Side-chain swaps in a minibinder for a Nocardia SnoaL-like protein

The target was a SnoaL-like domain-containing protein from Nocardia, or possibly one domain of it: MGTTPIEPRALTEREIGVVTRLLSAGAAGSADYLAQIPSARIIATWGAGSPSVDVVVSAASATASGVTDGIFASGGVTDRAGAPIGEVMLWVEHGRLSAIEYAWYTDARPTSLPDPAQIEV

The starting minibinder had this sequence: SLEEYEDFLRELIRKGGPSAVSLFVNWKERAEEEAAGRPFDERRYDRRLAHAARKIGLSREEAVELLEIMREGGYSAEEVVDALRRLAAQ

Predicted structure:
Amino acid sequence: MGTTPIEPRALTEREIGVVTRLLSAGAAGSADYLAQIPSARIIATWGAGSPSVDVVVSAASATASGVTDGIFASGGVTDRAGAPIGEVMLWVEHGRLSAIEYAWYTDARPTSLPDPAQIEV
Amino acid sequence: SLEEYEDFLRELIRKGGPSAVSLFVNWKERAEEEAAGRPFDERRYDRRLAHAARKIGLSREEAVELLEIMREGGYSAEEVVDALRRLAAQ
């Protein structure tokens, strides 16, 4: 999947809500990642109009220790009938937030991240 | 037919919930990129595979073998995803 660079921007309210929901499970390192959110910037999407994004965090922000790179937290996404419609994943690299990924199971790619209430942690 | 795998697919859902579906969604995405002749992110594919495998109690190698069994059986990733989604909604 290619990425489309964008003008760096802060996380939207929806993006913050999704990250916060995923971190609510309380895995070791979660508090450090929560603290990174204010300085985090979206720098690319995973294709034009994609809700999946690349994230960078200021070098001045404290890194999370004792964690490995990759998917730090994830949650299944369900529709109102309880059927699975996707999975959201929070990626980390070198102790810093690095991506928010929404993998969808529906025919069409969603244009926004799911409501945090639809995410099971 | 996928009906003969129904009990097995239900077990995957029991172990990993929605993440059982993610294993096959990852496979579907790769298959779509390969069919289109587009490059895909091998690192993210591999990490998603390992993540989904862990959630359902499989090693990475076991998950790869499972995907091969489905492919050799003539099932598309889309067919397996659809079956898992239906079973998960029950």

All structures and binding effects described here came from computation, not experiment.

The starting design served as the reference, and the first variant combined E29->F in its helix 2 with H51->K in helix 3. The reference could not be placed reliably on the target, so neither old residue had known partners. The variant was predicted to bind more weakly. It had no dependable placement either, leaving no contacts to explain the loss.

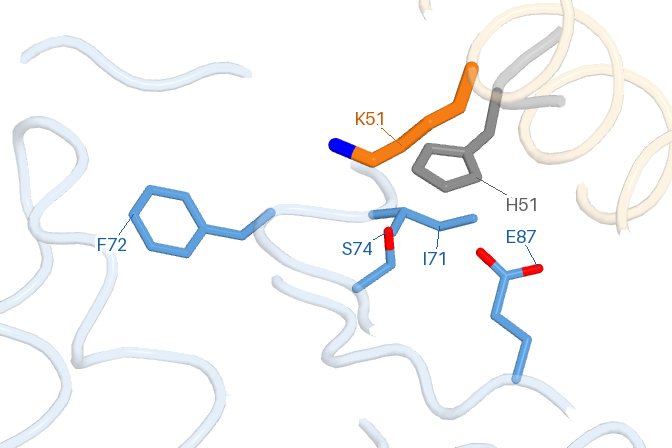
Binder swap H51->K beside target I71, F72, S74 and E87, with the old side chain in gray, the new one in orange and target residues in blue. Throughout, dashed lines are the polar contacts of just the one model drawn; the text follows the consensus of the predictions, so the two can differ.

Next came P18->T in helix 2 and D41->E in a loop, again at positions without established contacts. Predicted binding was essentially unchanged. Threonine frees the backbone from proline's ring and glutamate lengthens an acidic side chain, but the binding mode remained uncertain.

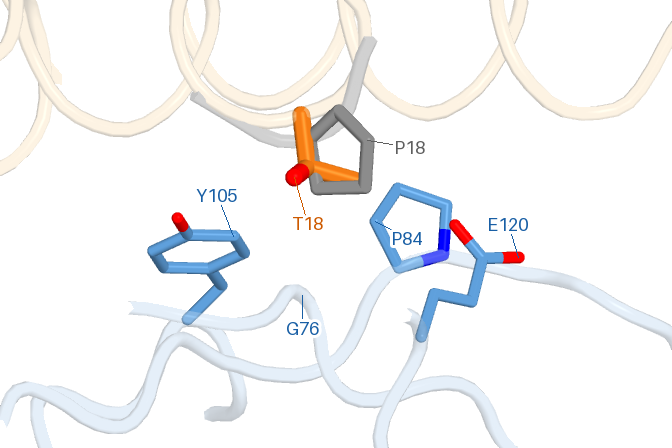
Binder swap P18->T with target G76, P84, Y105 and E120.

D41->A was then paired with R48->N in helix 3, removing an acid and a base whose partners were unknown. The model predicted weaker binding. With the complex still unresolved, the cost could not be assigned to either swap.

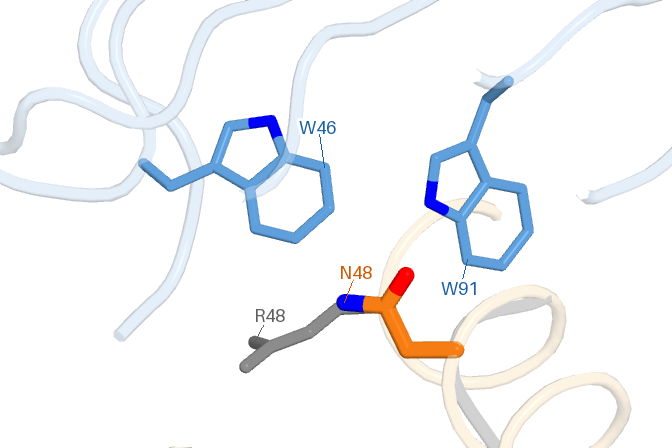
Binder swap R48->N near target W46 and W91, with the old binder laid onto the new pose.

R85->D reversed a charge in helix 5, where the arginine had no defined target contact. This variant was expected to bind more weakly. No trustworthy pose emerged, though as a lone swap it suggested that this position preferred a long basic side chain to a short acidic one.

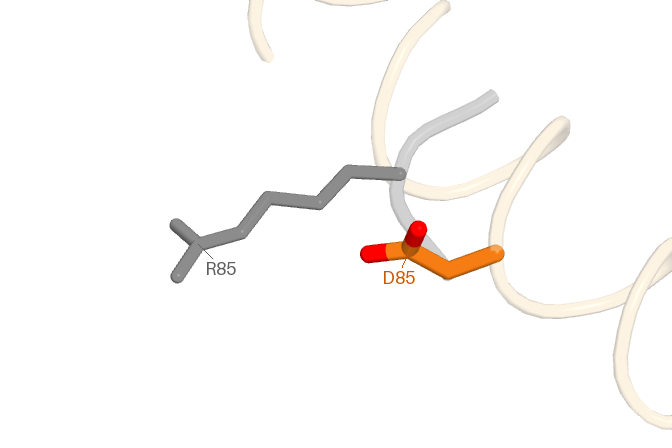
Binder swap R85->D, with the old binder laid onto the new pose and no target residue close enough to draw.

Two helix 3 arginines, neither with known partners, were changed together by R44->E and R48->Y. Computed binding weakened, and the placement stayed uncertain. Losing positive charge could plausibly hurt against this acid-rich target, but the two effects could not be separated.

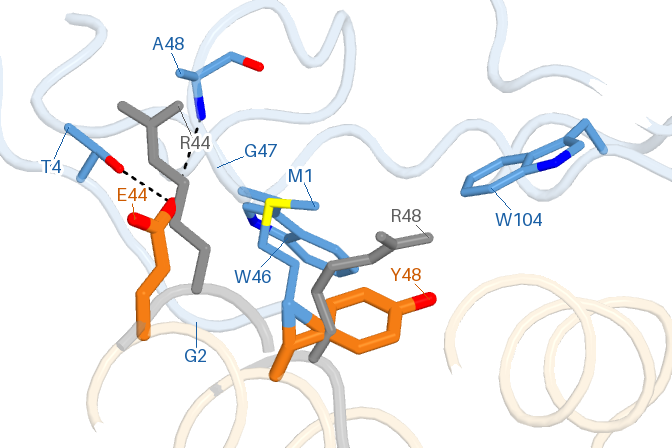
Binder swaps R44->E and R48->Y near target M1, G2, W46 and W104, with the old binder laid onto the new pose.

R44->W alone put a large aromatic ring in place of the first of those arginines. The variant was predicted to bind about as tightly as the reference. Tryptophan found no reliable partner, but in this background the positive charge at position 44 appeared dispensable.

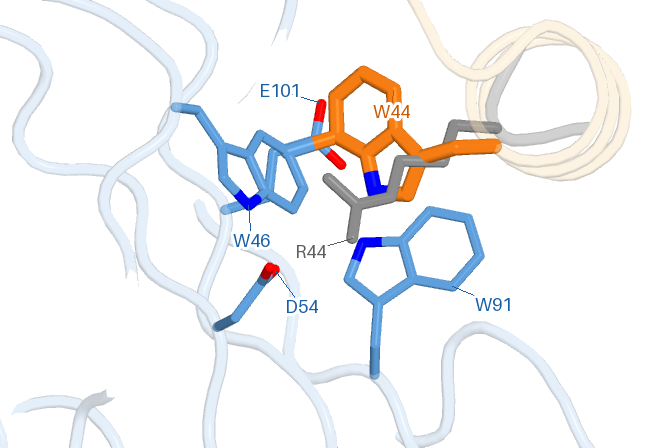
Binder swap R44->W with target W46, D54, W91 and E101.

Another variant joined R44->D to R85->L, replacing arginines whose contacts remained undefined. It was predicted to bind more weakly, though with some doubt. Again the pose was unsettled. Both variants with an acid at position 44 had now leaned the same way, but each carried a second swap.

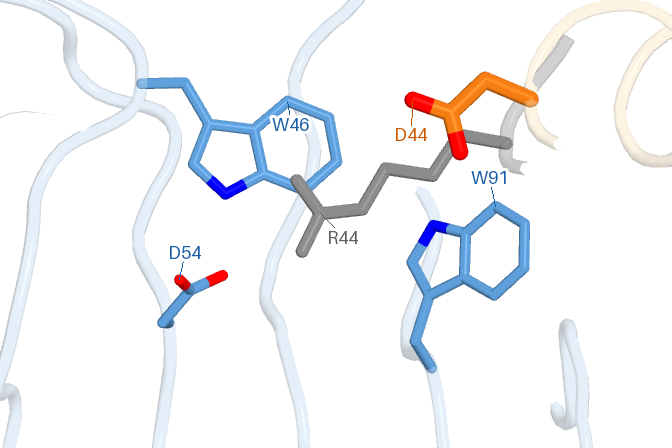
Binder swap R44->D with target W46, D54 and W91.

W27->I exchanged a helix 2 tryptophan, of unknown role at the interface, for a smaller branched side chain. Weaker binding was predicted. No contacts were available to explain this, although the large ring may have been supporting the binder's own fold.

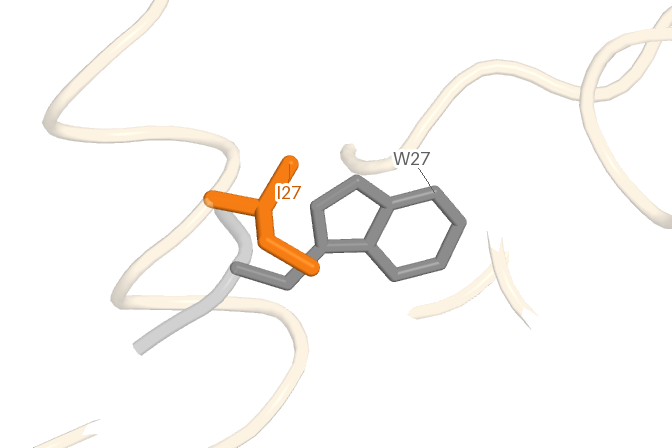
Binder swap W27->I, with no target residue close enough to draw.

D41->Q neutralized the loop aspartate, while K55->R exchanged one base for another in helix 3. Neither old residue had an identifiable partner. Predicted binding stayed about level, and these fairly mild changes left the binder's position as unclear as before.

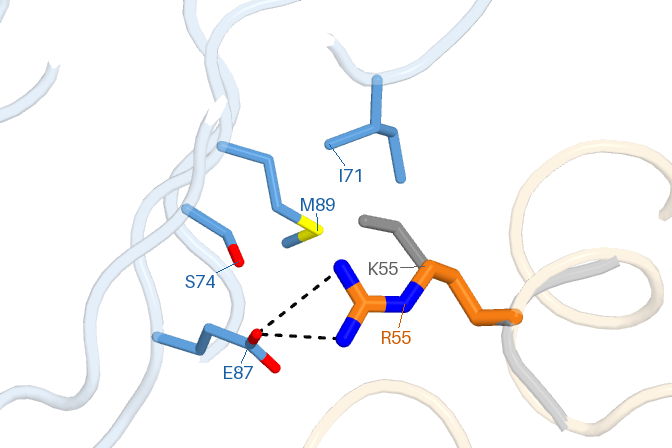
Binder swap K55->R near target I71, S74, E87 and M89, with the old binder laid onto the new pose.

H51->T replaced the helix 3 histidine, still without assigned contacts, with a small polar residue. The result was predicted to bind more weakly, and no clear pose appeared. Both variants lacking a ring here had lost ground, hinting that a flat side chain was useful.

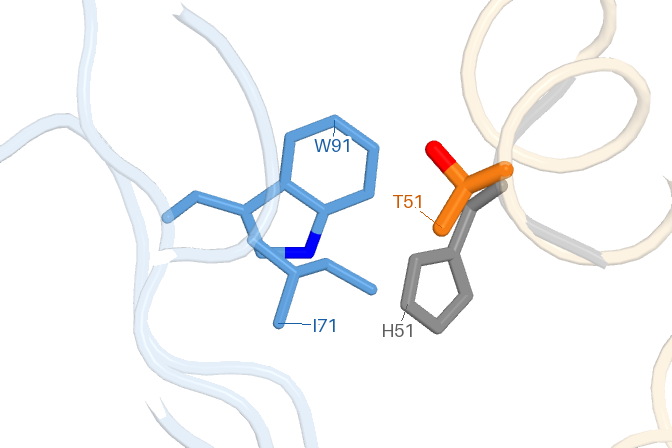
Binder swap H51->T near target I71 and W91, with the old binder laid onto the new pose.

The next variant combined E33->A in helix 2, F40->V in the following loop and H51->Y, all at positions with no known partners. It was predicted to bind far more tightly and became the reference. A defined complex now appeared, in which binder Y51 rested against target I71 and S74 and hydrogen-bonded to S74. A33 and V40 made no consistent contact with the target. Tyrosine offers both a broad ring and a hydroxyl, making it a plausible source of the gain, but the other swaps could have helped by changing the binder's shape or charge.

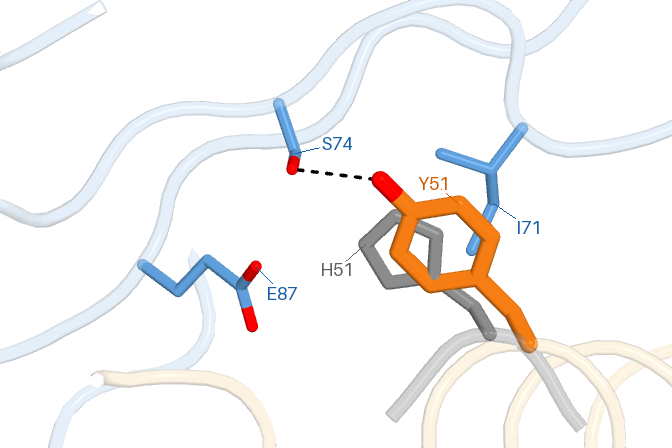
Binder swap H51->Y with target I71, S74 and E87.

P18->D and S19->H were made together on this new reference. Binder P18 had lain against target G76, with a backbone hydrogen bond to target Y105, and binder S19 had hydrogen-bonded to target E87. Predicted binding became much weaker, and the defined pose was lost. Either a new charge or a bulkier side chain might have disrupted this close-fitting patch.

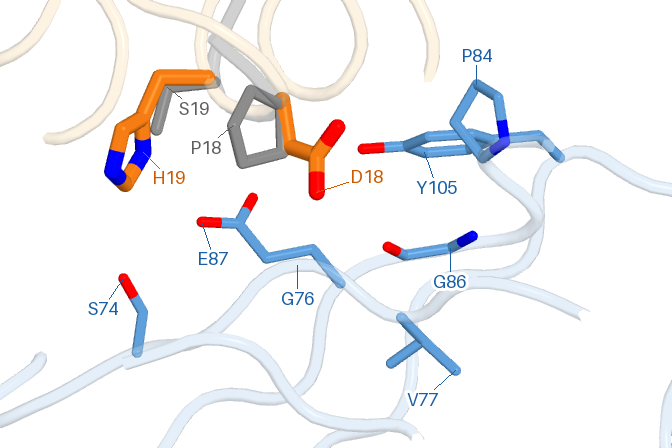
Binder swaps P18->D and S19->H near target G76, P84, E87 and Y105, with the variant laid onto the earlier design's pose.

S19->E came with K55->S and, in helix 5, E78->D. Of the old residues, only S19 had a steady partner, target E87. This variant was predicted to bind far more weakly and could no longer be placed reliably. Trading a hydrogen-bond donor for an acid beside E87 would invite repulsion, a likely explanation, although that swap was not tested alone.

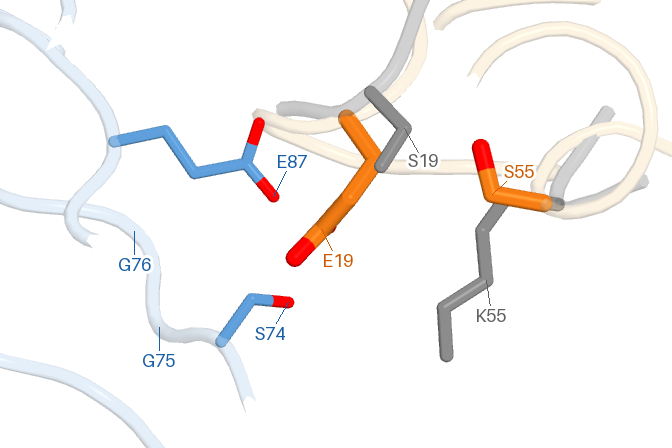
Binder swaps S19->E and K55->S near target S74, G75, G76 and E87, with the variant laid onto the earlier design's pose.

P18->D and S19->H were tried again, now with A88->L in helix 5. The proline and serine had engaged target G76, Y105 and E87, while the alanine had touched target P84. Once more, the prediction was for much weaker binding, with no settled pose. The larger leucine did not rescue the pair, and its own effect remained unclear.

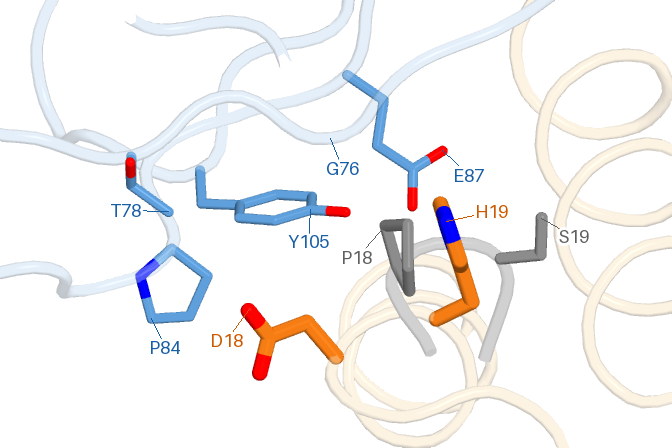
Binder swaps P18->D and S19->H with target G76, T78, P84, E87 and Y105.

P18->D was then made by itself, removing the ring that sat against target G76. It was predicted to bind far more weakly, and the binder again lost its defined position. This swap was therefore sufficient for a large loss. Glycine has no side chain, so a compact ring can approach the target backbone closely, whereas aspartate would probably resist burial there, especially near target E87. The earlier variant with uncharged threonine had shown little change, but on a reference with no defined interface to lose.

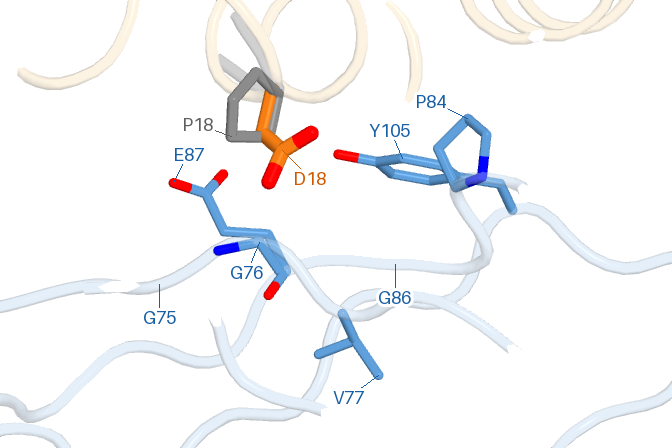
Binder swap P18->D near target G76, P84, E87 and Y105, with the variant laid onto the earlier design's pose.

L9->F in helix 1 was paired with E29->D. Binder L9 had no regular contact with the target, while E29 lay close to the similarly charged target E101. The variant was predicted to bind more tightly and took over as the reference. Neither new residue touched the target consistently. The shorter aspartate may have eased repulsion from E101, or phenylalanine may have improved the binder's internal packing. Simply removing the acid was no guarantee, since the early variant containing F29 had fared poorly.

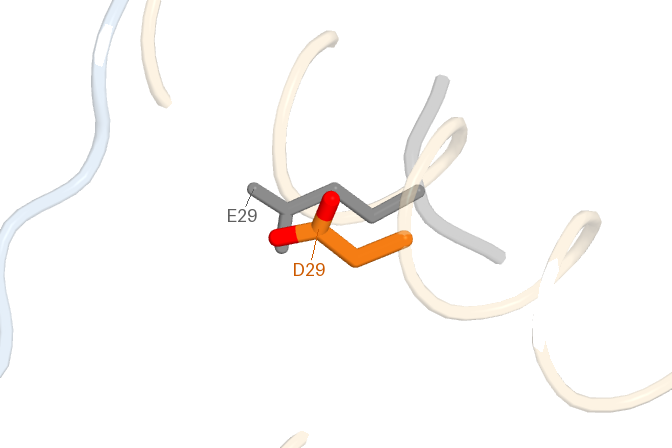
Binder swap E29->D, with no target residue close enough to draw.

S22->E in helix 2 was combined with A33->E and Y51->K. Binder S22 had hydrogen-bonded to target E87 and Y105, Y51 had engaged target I71 and S74, and A33 had no steady partner. Modelled binding was far weaker, and the pose became uncertain. An acid next to E87 and the loss of the tyrosine ring were both plausible causes, and restoring the glutamate at position 33 may also have mattered.

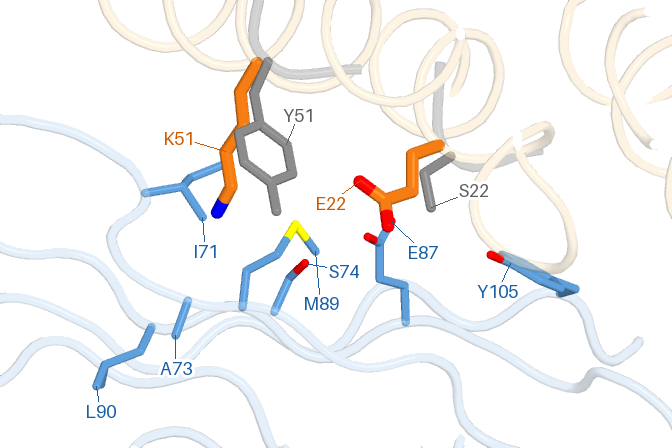
Binder swaps S22->E and Y51->K near target I71, S74, E87, M89 and Y105, with the variant laid onto the earlier design's pose.

N26->A trimmed a helix 2 asparagine that had made no lasting contact with the target. The variant was predicted to bind much more tightly and became the reference. A26 only grazed target M1, but contacts shifted elsewhere. Binder V25 now met target A103, binder E32 formed a salt bridge with target R109, and binder R38 lay against target G2. Meanwhile, binder P18 lost its contact with target E87 and its backbone hydrogen bond to target Y105, and binder Y51 stopped pressing against target S74 while keeping the hydrogen bond. Alanine is smaller than asparagine and more favorable in a helix, so it probably steadied helix 2 or let it settle differently against the target.

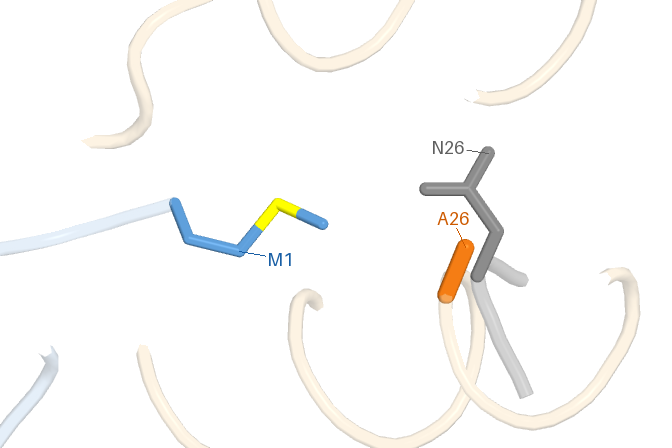
Binder swap N26->A with target M1.

That variant was the best overall, with a confidently modelled interface and far tighter predicted binding than the start. It carried L9->F, N26->A, E29->D, E33->A, F40->V and H51->Y: SLEEYEDFFRELIRKGGPSAVSLFVAWKDRAEAEAAGRPVDERRYDRRLAYAARKIGLSREEAVELLEIMREGGYSAEEVVDALRRLAAQ

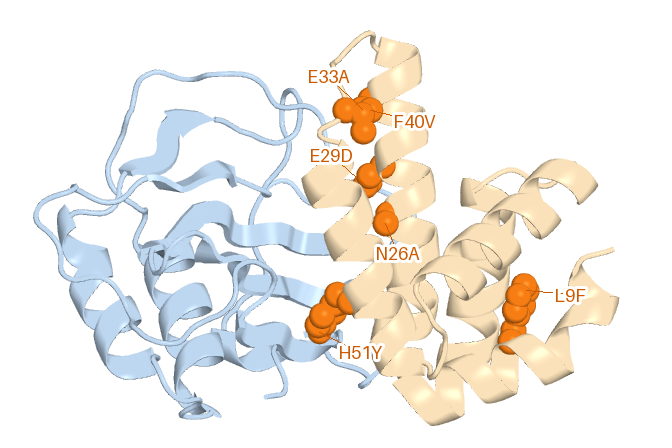
The final complex, with the target in pale blue, the binder in pale orange and side chains that differ from the start as orange spheres.

Against this target, the predictions favor compact side chains along binder helix 2. Proline at 18 fitted against target G76, serines at 19 and 22 hydrogen-bonded to target E87, and valines at 21 and 25 covered target Y105, with V25 also reaching A103. Position 26 favored alanine over asparagine. In helix 3, the predictions favor tyrosine at 51, whose ring met target I71 and M89 while it hydrogen-bonded to S74 and E87.

The modelled interface also relied on long basic side chains facing the target's acids. Binder R43, R44, R48 and R85 formed salt bridges with target E93, D54, E101 and D107, respectively. Binder R44, R47 and R48 also lay against target W91, and binder V81 and R85 against target Y105. At the edge, binder E32 paired with target R109, and the backbone of binder P39 hydrogen-bonded to that of target G2. These roles rest mainly on the final model, since the arginines were swapped only before a pose had emerged.

The clearest thing to avoid is aspartate at binder position 18. With less certainty, the predictions also disfavor acids at 19 and 22, side chains without a ring at 51, an acid at 85 and shrinking W27. Binder D29 sat near target E101 in the final model, so some like-charge repulsion probably remained.